# Editing a minibinder against glycine cleavage system H protein

The target was glycine cleavage system H protein, the lipoyl-bearing carrier that shuttles intermediates during glycine breakdown. Its site combined exposed hydrophobic side chains with acidic ones on strands, loops and a helical stretch.

Target sequence: MAEIPQDLVYTRTHEWARIEGDAATVGITDHAQEELGDVVFVELPEVGSSVQAGEPFGTIESVKAVSDLYSPVSGEVTEVNTSLEESPEKVNEDPYGEGWLLRVRLSEEPDLLSPEEYARRLEEEE

Starting binder, 90 residues: SLRYREDMKAAEEYVKMARAIKDEYVGKVKREEDKEEFREIFEVVKESLQRRAAKGKPEKLPPLLGSMKKIMPKTLREIRERNARLGRNQ

Structure prediction before any mutation:
């Protein structure tokens, strides 16, 4: 059963955001990492660049697939998880913790799915 | 350009190392379907190495090999556990 933390908000494309004031931390969901399989590489934007909600910001490569990563939020990238360069398996092992991808200073209010709405989204794939 | 050629040459060396790791793990299993799991991982890693070099990012090559080195023993463990559950000789 896929883990859906109650303190996060979600996209329909399986990214999560943790919103704390004007800052957001972004990653992929437990469902997404399970569907991808073993992650071999994550390509992330530069600190200081901009991301736009609903637009791709990077890519994630697994043993099964290459997928785009879509931003749940709009703003300026303030931090990227550089540990994923050496340890991309953290995305699989701890997608909501050590597997985080980037942090963003928000430029607009996010419009994202609640945990309950995301759970219903996952049921649609079945 | 000269940098492009140097980057692609570096990728060739990393592909050789990845192939050697793949061959080692292919040799640790008997079933062709299990061997193919390692070959598929190698093909993904090879394509990723080549893509990074073509983008002029040779500093991204060593971590890709490092990821492969972590994934191969994990995949072997999973294959062996699956075969044990299914009553197969491995």
């Amino acid at each position: 059963m896929a883990e859906i933390p109650q303190d996060l908000v979600y996209t329909r494309t399986h990214e999560w955001a943790r919103i704390e004031g004007d800052a957001a931390t972004v990653g992929i969901t437990d469902h997404a990492q399970e569907e991808l399989g073993d992650v071999v590489f994550v390509e992330l934007p530069e600190v200081g660049s901009s991301v736009q909600a609903g637009e791709p910001f990077g890519t994630i490569e697994s043993v099964k697939a290459v997928s785009d990563l879509y931003s749940p939020v709009s703003g300026e990238v303030t931090e990227v998880n550089t540990s994923l360069e050496e340890s991309p398996e953290k995305v699989n092992e701890d997608p909501y913790g050590e597997g985080w991808l980037l942090r963003v200073r928000l430029s607009e209010e996010p419009d994202l799915l609640s945990p309950e709405e995301y759970a219903r989204r996952l049921e649609e794939e079945e | 350009s000269l940098r492009y050629r140097e980057d692609m040459k570096a990728a060739e060396e990393y592909v050789k190392m990845a192939r050697a790791i793949k061959d080692e793990y292919v040799g640790k299993v008997k079933r062709e379907e299990d061997k193919e799991e390692f070959r598929e991982i190698f093909e993904v890693v090879k394509e990723s190495l080549q893509r990074r070099a073509a983008k002029g990012k040779p500093e991204k090559l060593p971590p890709l090999l490092g990821s492969m080195k972590k994934i191969m023993p994990k995949t072997l463990r999973e294959i062996r556990e699956r075969n044990a559950r299914l009553g197969r000789n491995q």

The binder began with helices 2 and 3 lying across target V40, F41 and V63, and basic side chains reaching target D38, E43, E61, E85 and E89. All structures and outcomes here were computed, and none was checked by experiment.

## 1. S48Y and I71L

Carrying S48Y and I71L, the modelled complex appeared less stable than the starting design, which remained the baseline. Binder S48 in helix 2 had hydrogen-bonded to target E61, while I71 in helix 3 lay against target D38, V40 and V63. The mutant could not be placed reliably, so its contacts offered no way to separate the edits.

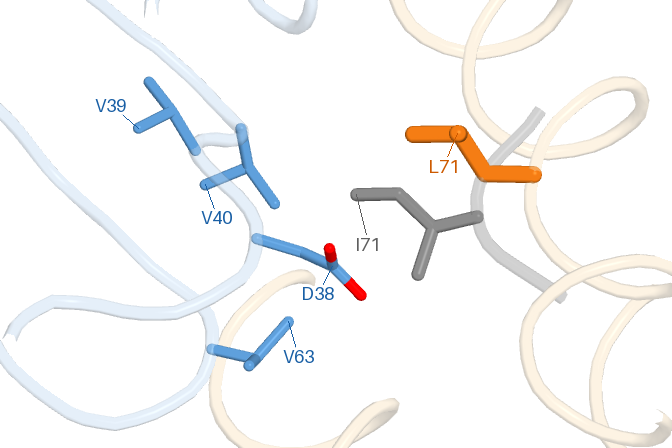
I71L overlaid on the earlier pose beside target D38, V39, V40 and V63, with the old side chain gray, the new one orange and target residues blue. Only one of the repeated predictions is pictured each time, with dashes for its possible hydrogen bonds; the text follows the consensus of the predictions, so the two can differ.

## 2. R51Y

Predicted binding by the R51Y mutant trailed that of the baseline. Binder R51 in helix 2 had formed a salt bridge with target E61, and with tyrosine no dependable binding arrangement emerged. Removing a positive charge opposite that carboxylate was the likely cost, and arginine stayed.

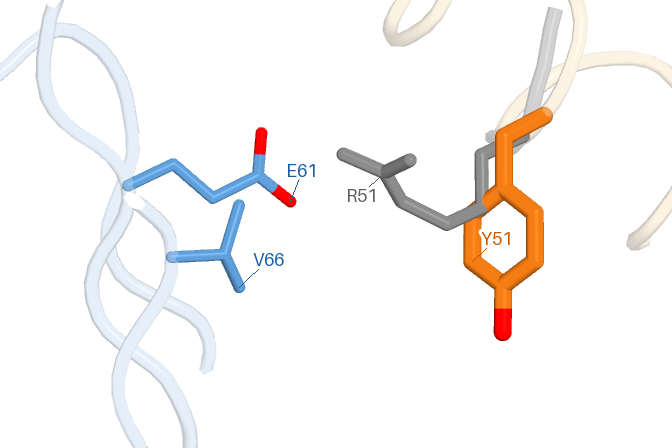
R51Y beside target E61 and V66.

## 3. R52K and L64M

R52K with L64M made for a better predicted binder. In helix 2, lysine preserved the arginine's contact with target F41 and its salt bridge to E61. In helix 3, flexible methionine reached target V40 as well as F41, which leucine had already touched. That broader nonpolar contact may have helped, though neither edit was tested alone. The pair became the baseline.

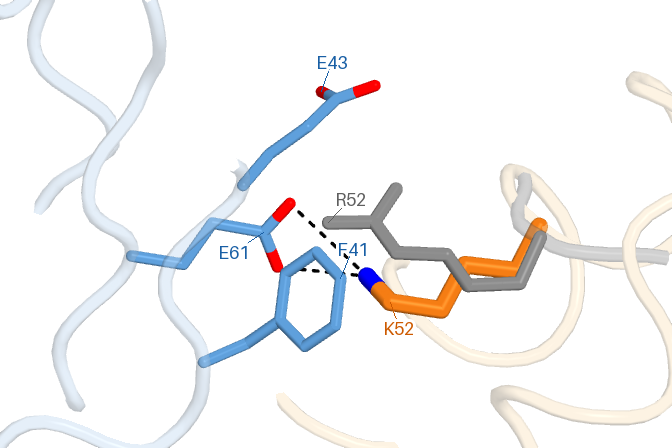
R52K beside target F41, E43 and E61.

## 4. M64F and S67A

With M64F and S67A, the binder's computed hold was much looser, and both were dropped. Binder M64 had rested on target V40 and F41, while nearby S67 touched V40 and hydrogen-bonded to its backbone. The mutant's placement was uncertain. A rigid ring might have crowded this patch, and alanine lacks serine's hydroxyl, so either edit could have hurt.

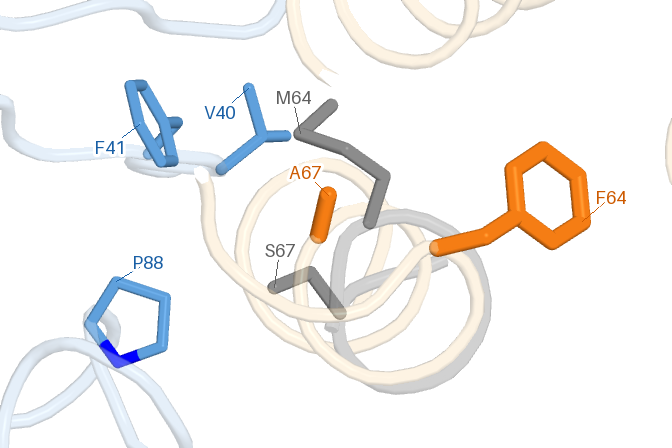
S67A and M64F overlaid on the earlier pose beside target V40, F41 and P88.

## 5. P63F

Carrying P63F, the modelled complex appeared far more stable than the baseline. Binder P63 in helix 3 had touched target E85, whereas phenylalanine covered E86 too. Its flat ring probably offered more surface to the glutamates' nonpolar stems, and removing proline may also have steadied the helix. The edit was carried forward.

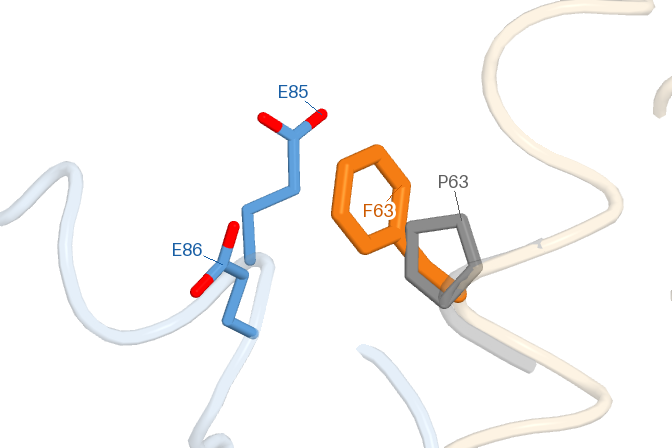
P63F beside target E85 and E86.

## 6. Y4K and F63P

Predicted binding with Y4K and F63P fell far behind the baseline, and neither was kept. Binder position 4 in helix 1 made no lasting target contact with either side chain. Restored P63 lost target E86 and only grazed E85. Given mutant 5, that reversal was the likely cause.

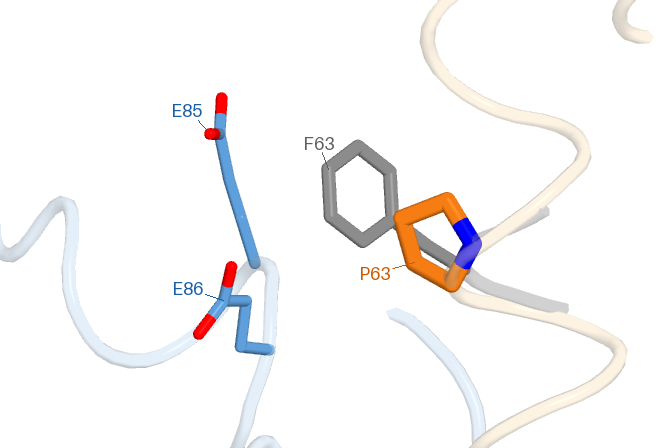
F63P beside target E85 and E86.

## 7. K52R and M64I

K52R with M64I made for a much better predicted binder. Binder R52 kept the lysine's contacts with target F41 and E61 and added a salt bridge to E43, as arginine's broad charged end allows. Binder I64 stayed on target F41 but gave up methionine's contact with V40, suggesting that contact was dispensable. Each edit's share was unresolved, and both entered the baseline.

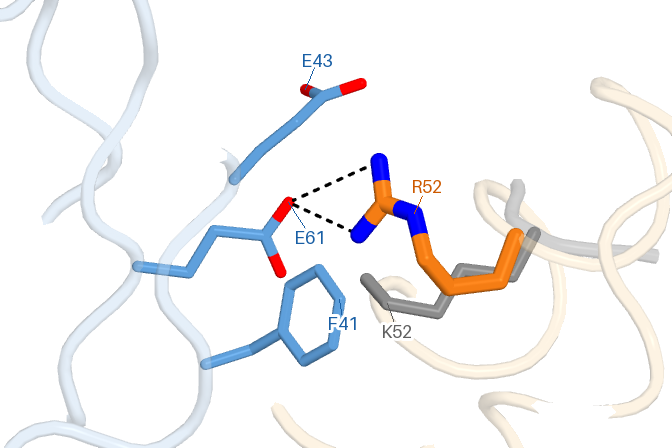
K52R beside target F41, E43 and E61.

## 8. F63Y

F63Y left the computed hold neither appreciably tighter nor looser. Tyrosine lay against target E85 and E86 just as phenylalanine had, suggesting that the ring mattered and the hydroxyl added little. The baseline kept F63.

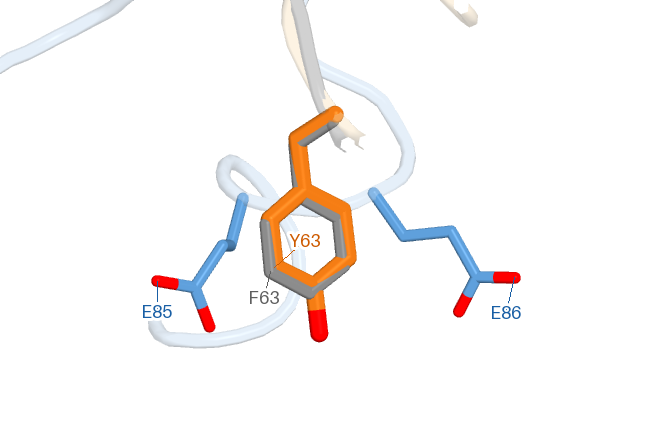
F63Y beside target E85 and E86.

## 9. V44A and F63H

Carrying V44A and F63H, the modelled complex appeared about as stable as the baseline. Binder position 44 in helix 2 still touched target V63 despite shrinking. Histidine preserved the ring contacts with target E85 and E86 and added a hydrogen bond to E86. Elsewhere, binder R51 gained packing against target E61, while binder K74 lost packing against target D38. These shifts may have been minor or offsetting, and neither edit was adopted.

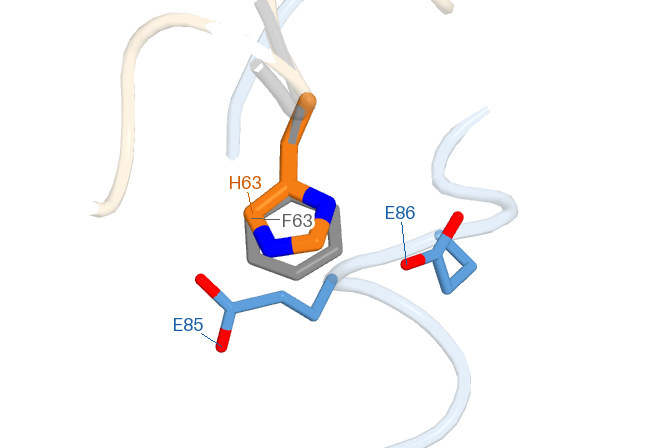
F63H beside target E85 and E86.

## 10. R51E

Predicted binding by the R51E mutant was weaker than that of the baseline. The salt bridge to target E61 gave way to a negative charge close to that same carboxylate. Together with R51Y, this suggested a need for positive charge here, and R51 stayed.

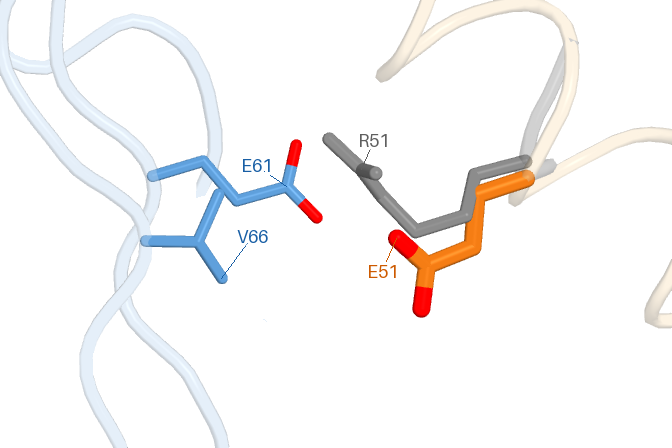
R51E beside target E61 and V66.

## 11. S48L and R51E

S48L with R51E made for a much worse predicted binder, which was set aside. Leucine traded serine's hydrogen bond to target E61 for packing against V40, F41 and E61, while binder E51 again faced a like charge. Salt bridges from binder R52 to target E61 and binder K55 to target E43 also disappeared. The drop exceeded that for R51E alone, suggesting that leucine further disturbed the polar network.

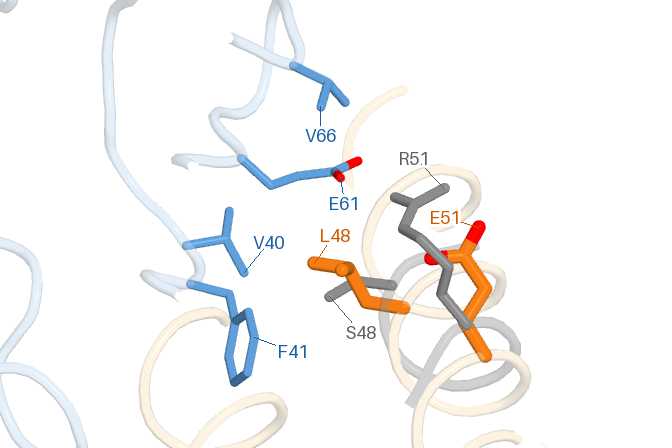
S48L and R51E beside target V40, F41, E61 and V66.

## 12. I41Y and F63N

With I41Y and F63N, the computed hold was far looser. In helix 2, binder Y41 kept isoleucine's contact with target V63 and also reached V40. Binder N63 replaced ring packing on target E85 and E86 with a hydrogen bond to the E85 backbone. Losing the ring plausibly hurt, although tyrosine's bulk could also have contributed. The baseline stood.

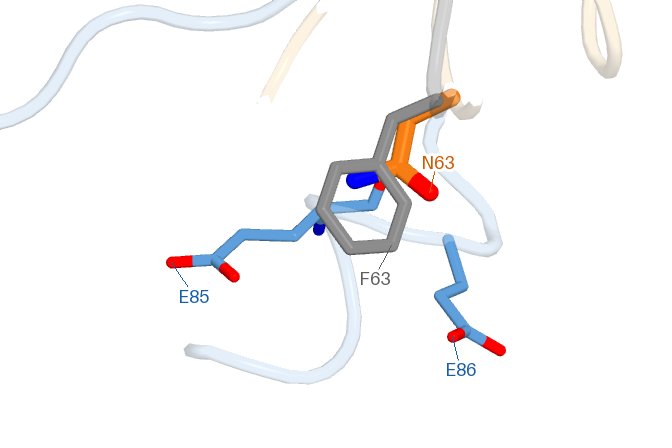
F63N beside target E85 and E86.

## 13. F38L

Carrying F38L, the modelled complex appeared roughly as stable as the baseline. Neither side chain at this helix 2 position touched the target persistently, which probably explained the indifference. Binder F38 was retained.

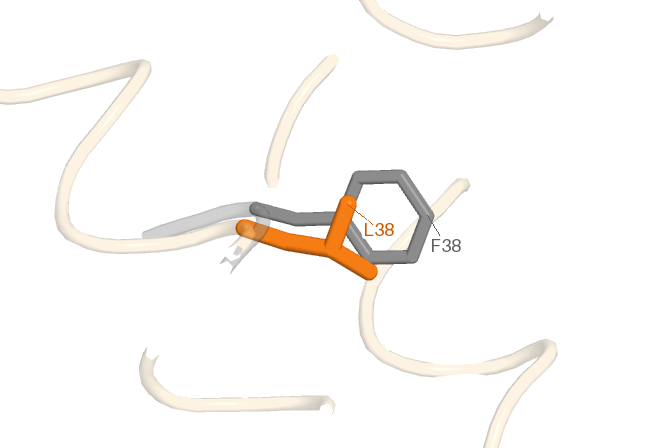
F38L, with no target residue near enough to draw.

## 14. I71R

Predicted binding by the I71R mutant lagged far behind the baseline. Binder I71 had nestled against target D38 and V63, and the mutant found no trustworthy position on the target. Although arginine could in principle pair with D38, its long, charged side chain probably suited the neighbouring valine poorly. Isoleucine stayed.

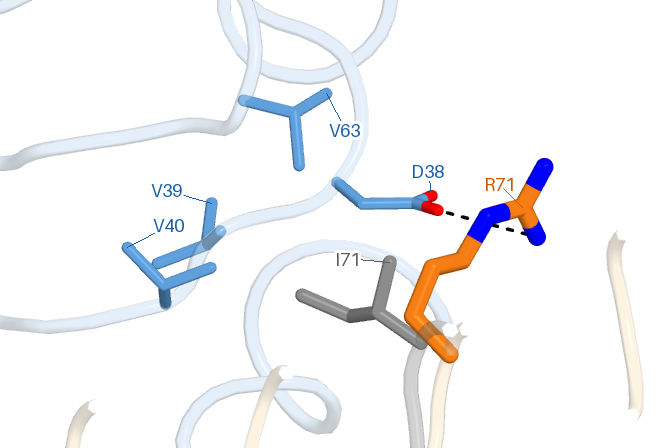
I71R beside target D38, V39, V40 and V63.

## 15. R52Q and F63A

R52Q with F63A made for a worse predicted binder. Binder Q52 still touched target F41, but a hydrogen bond to E43 replaced the salt bridges to E43 and E61. Binder A63 reached target E85 but no longer E86. Lost charge, lost ring surface or both could have been responsible, and neither edit was kept.

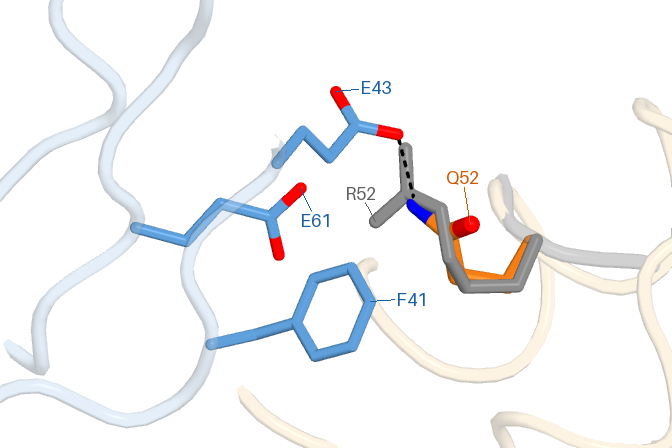
R52Q beside target F41, E43 and E61.

## 16. R39E and Q50E

R39E and Q50E left the computed hold about the same. Neither helix 2 position engaged the target consistently, before or after. Added negative charge thus seemed tolerable away from the contacts, even against this acidic target. The baseline was unchanged.

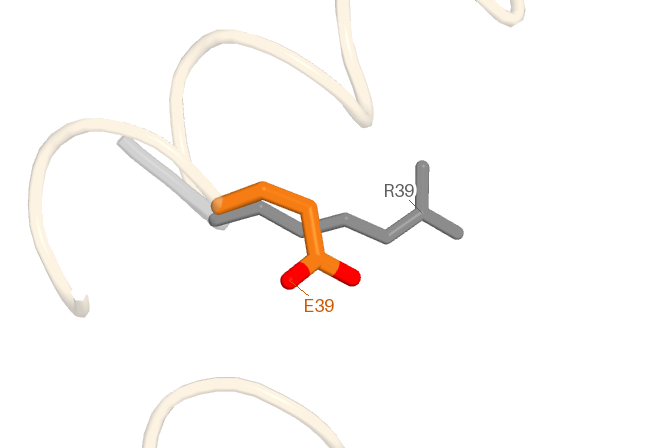
R39E, with no target residue near enough to draw.

## The best design and what the target wants

Mutant 7 was the best overall. It differed from the start by P63F and L64I, had a confidently modelled interface, and was predicted to bind far better.

Final sequence: SLRYREDMKAAEEYVKMARAIKDEYVGKVKREEDKEEFREIFEVVKESLQRRAAKGKPEKLPFILGSMKKIMPKTLREIRERNARLGRNQ

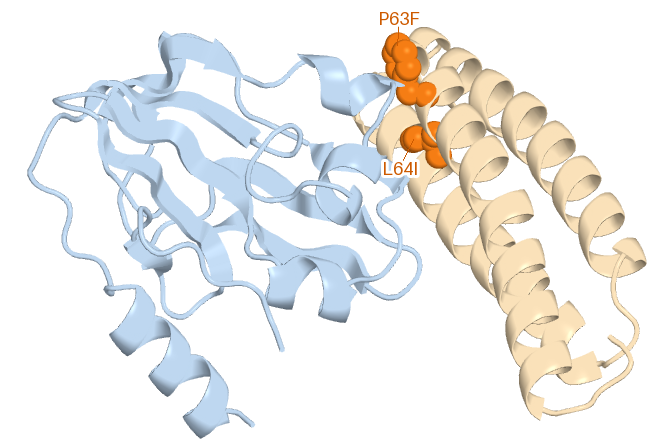
The whole final complex, with the target pale blue, the binder pale orange and side chains that differ from the start as orange spheres.

The predictions favored an aromatic side chain at binder position 63, lying across target E85 and E86. Phenylalanine and tyrosine served about equally, as did histidine alongside V44A. The favored design covered the hydrophobic patch with aliphatic residues: binder I64 on target F41, and binder I41, V44 and I71 on target V63. Small binder serines, S48 and S67, hydrogen-bonded to target E61 and the V40 backbone respectively, though neither was edited alone.

Around that patch, the predictions favored positive charge, most clearly binder R51 opposite target E61. Binder R52 bridged target E43 and E61, while the unedited binder lysines K55, K60, K70 and K74 paired with target E43, E85, E89 and D38 respectively.

The predictions argued against proline at binder position 63, tyrosine or glutamate at 51, and arginine at 71. From paired edits only, they also cautioned against bulky residues at 48, aromatics at 41 or 64, alanine at 67, leucine at 71, glutamine at 52, and asparagine or alanine at 63.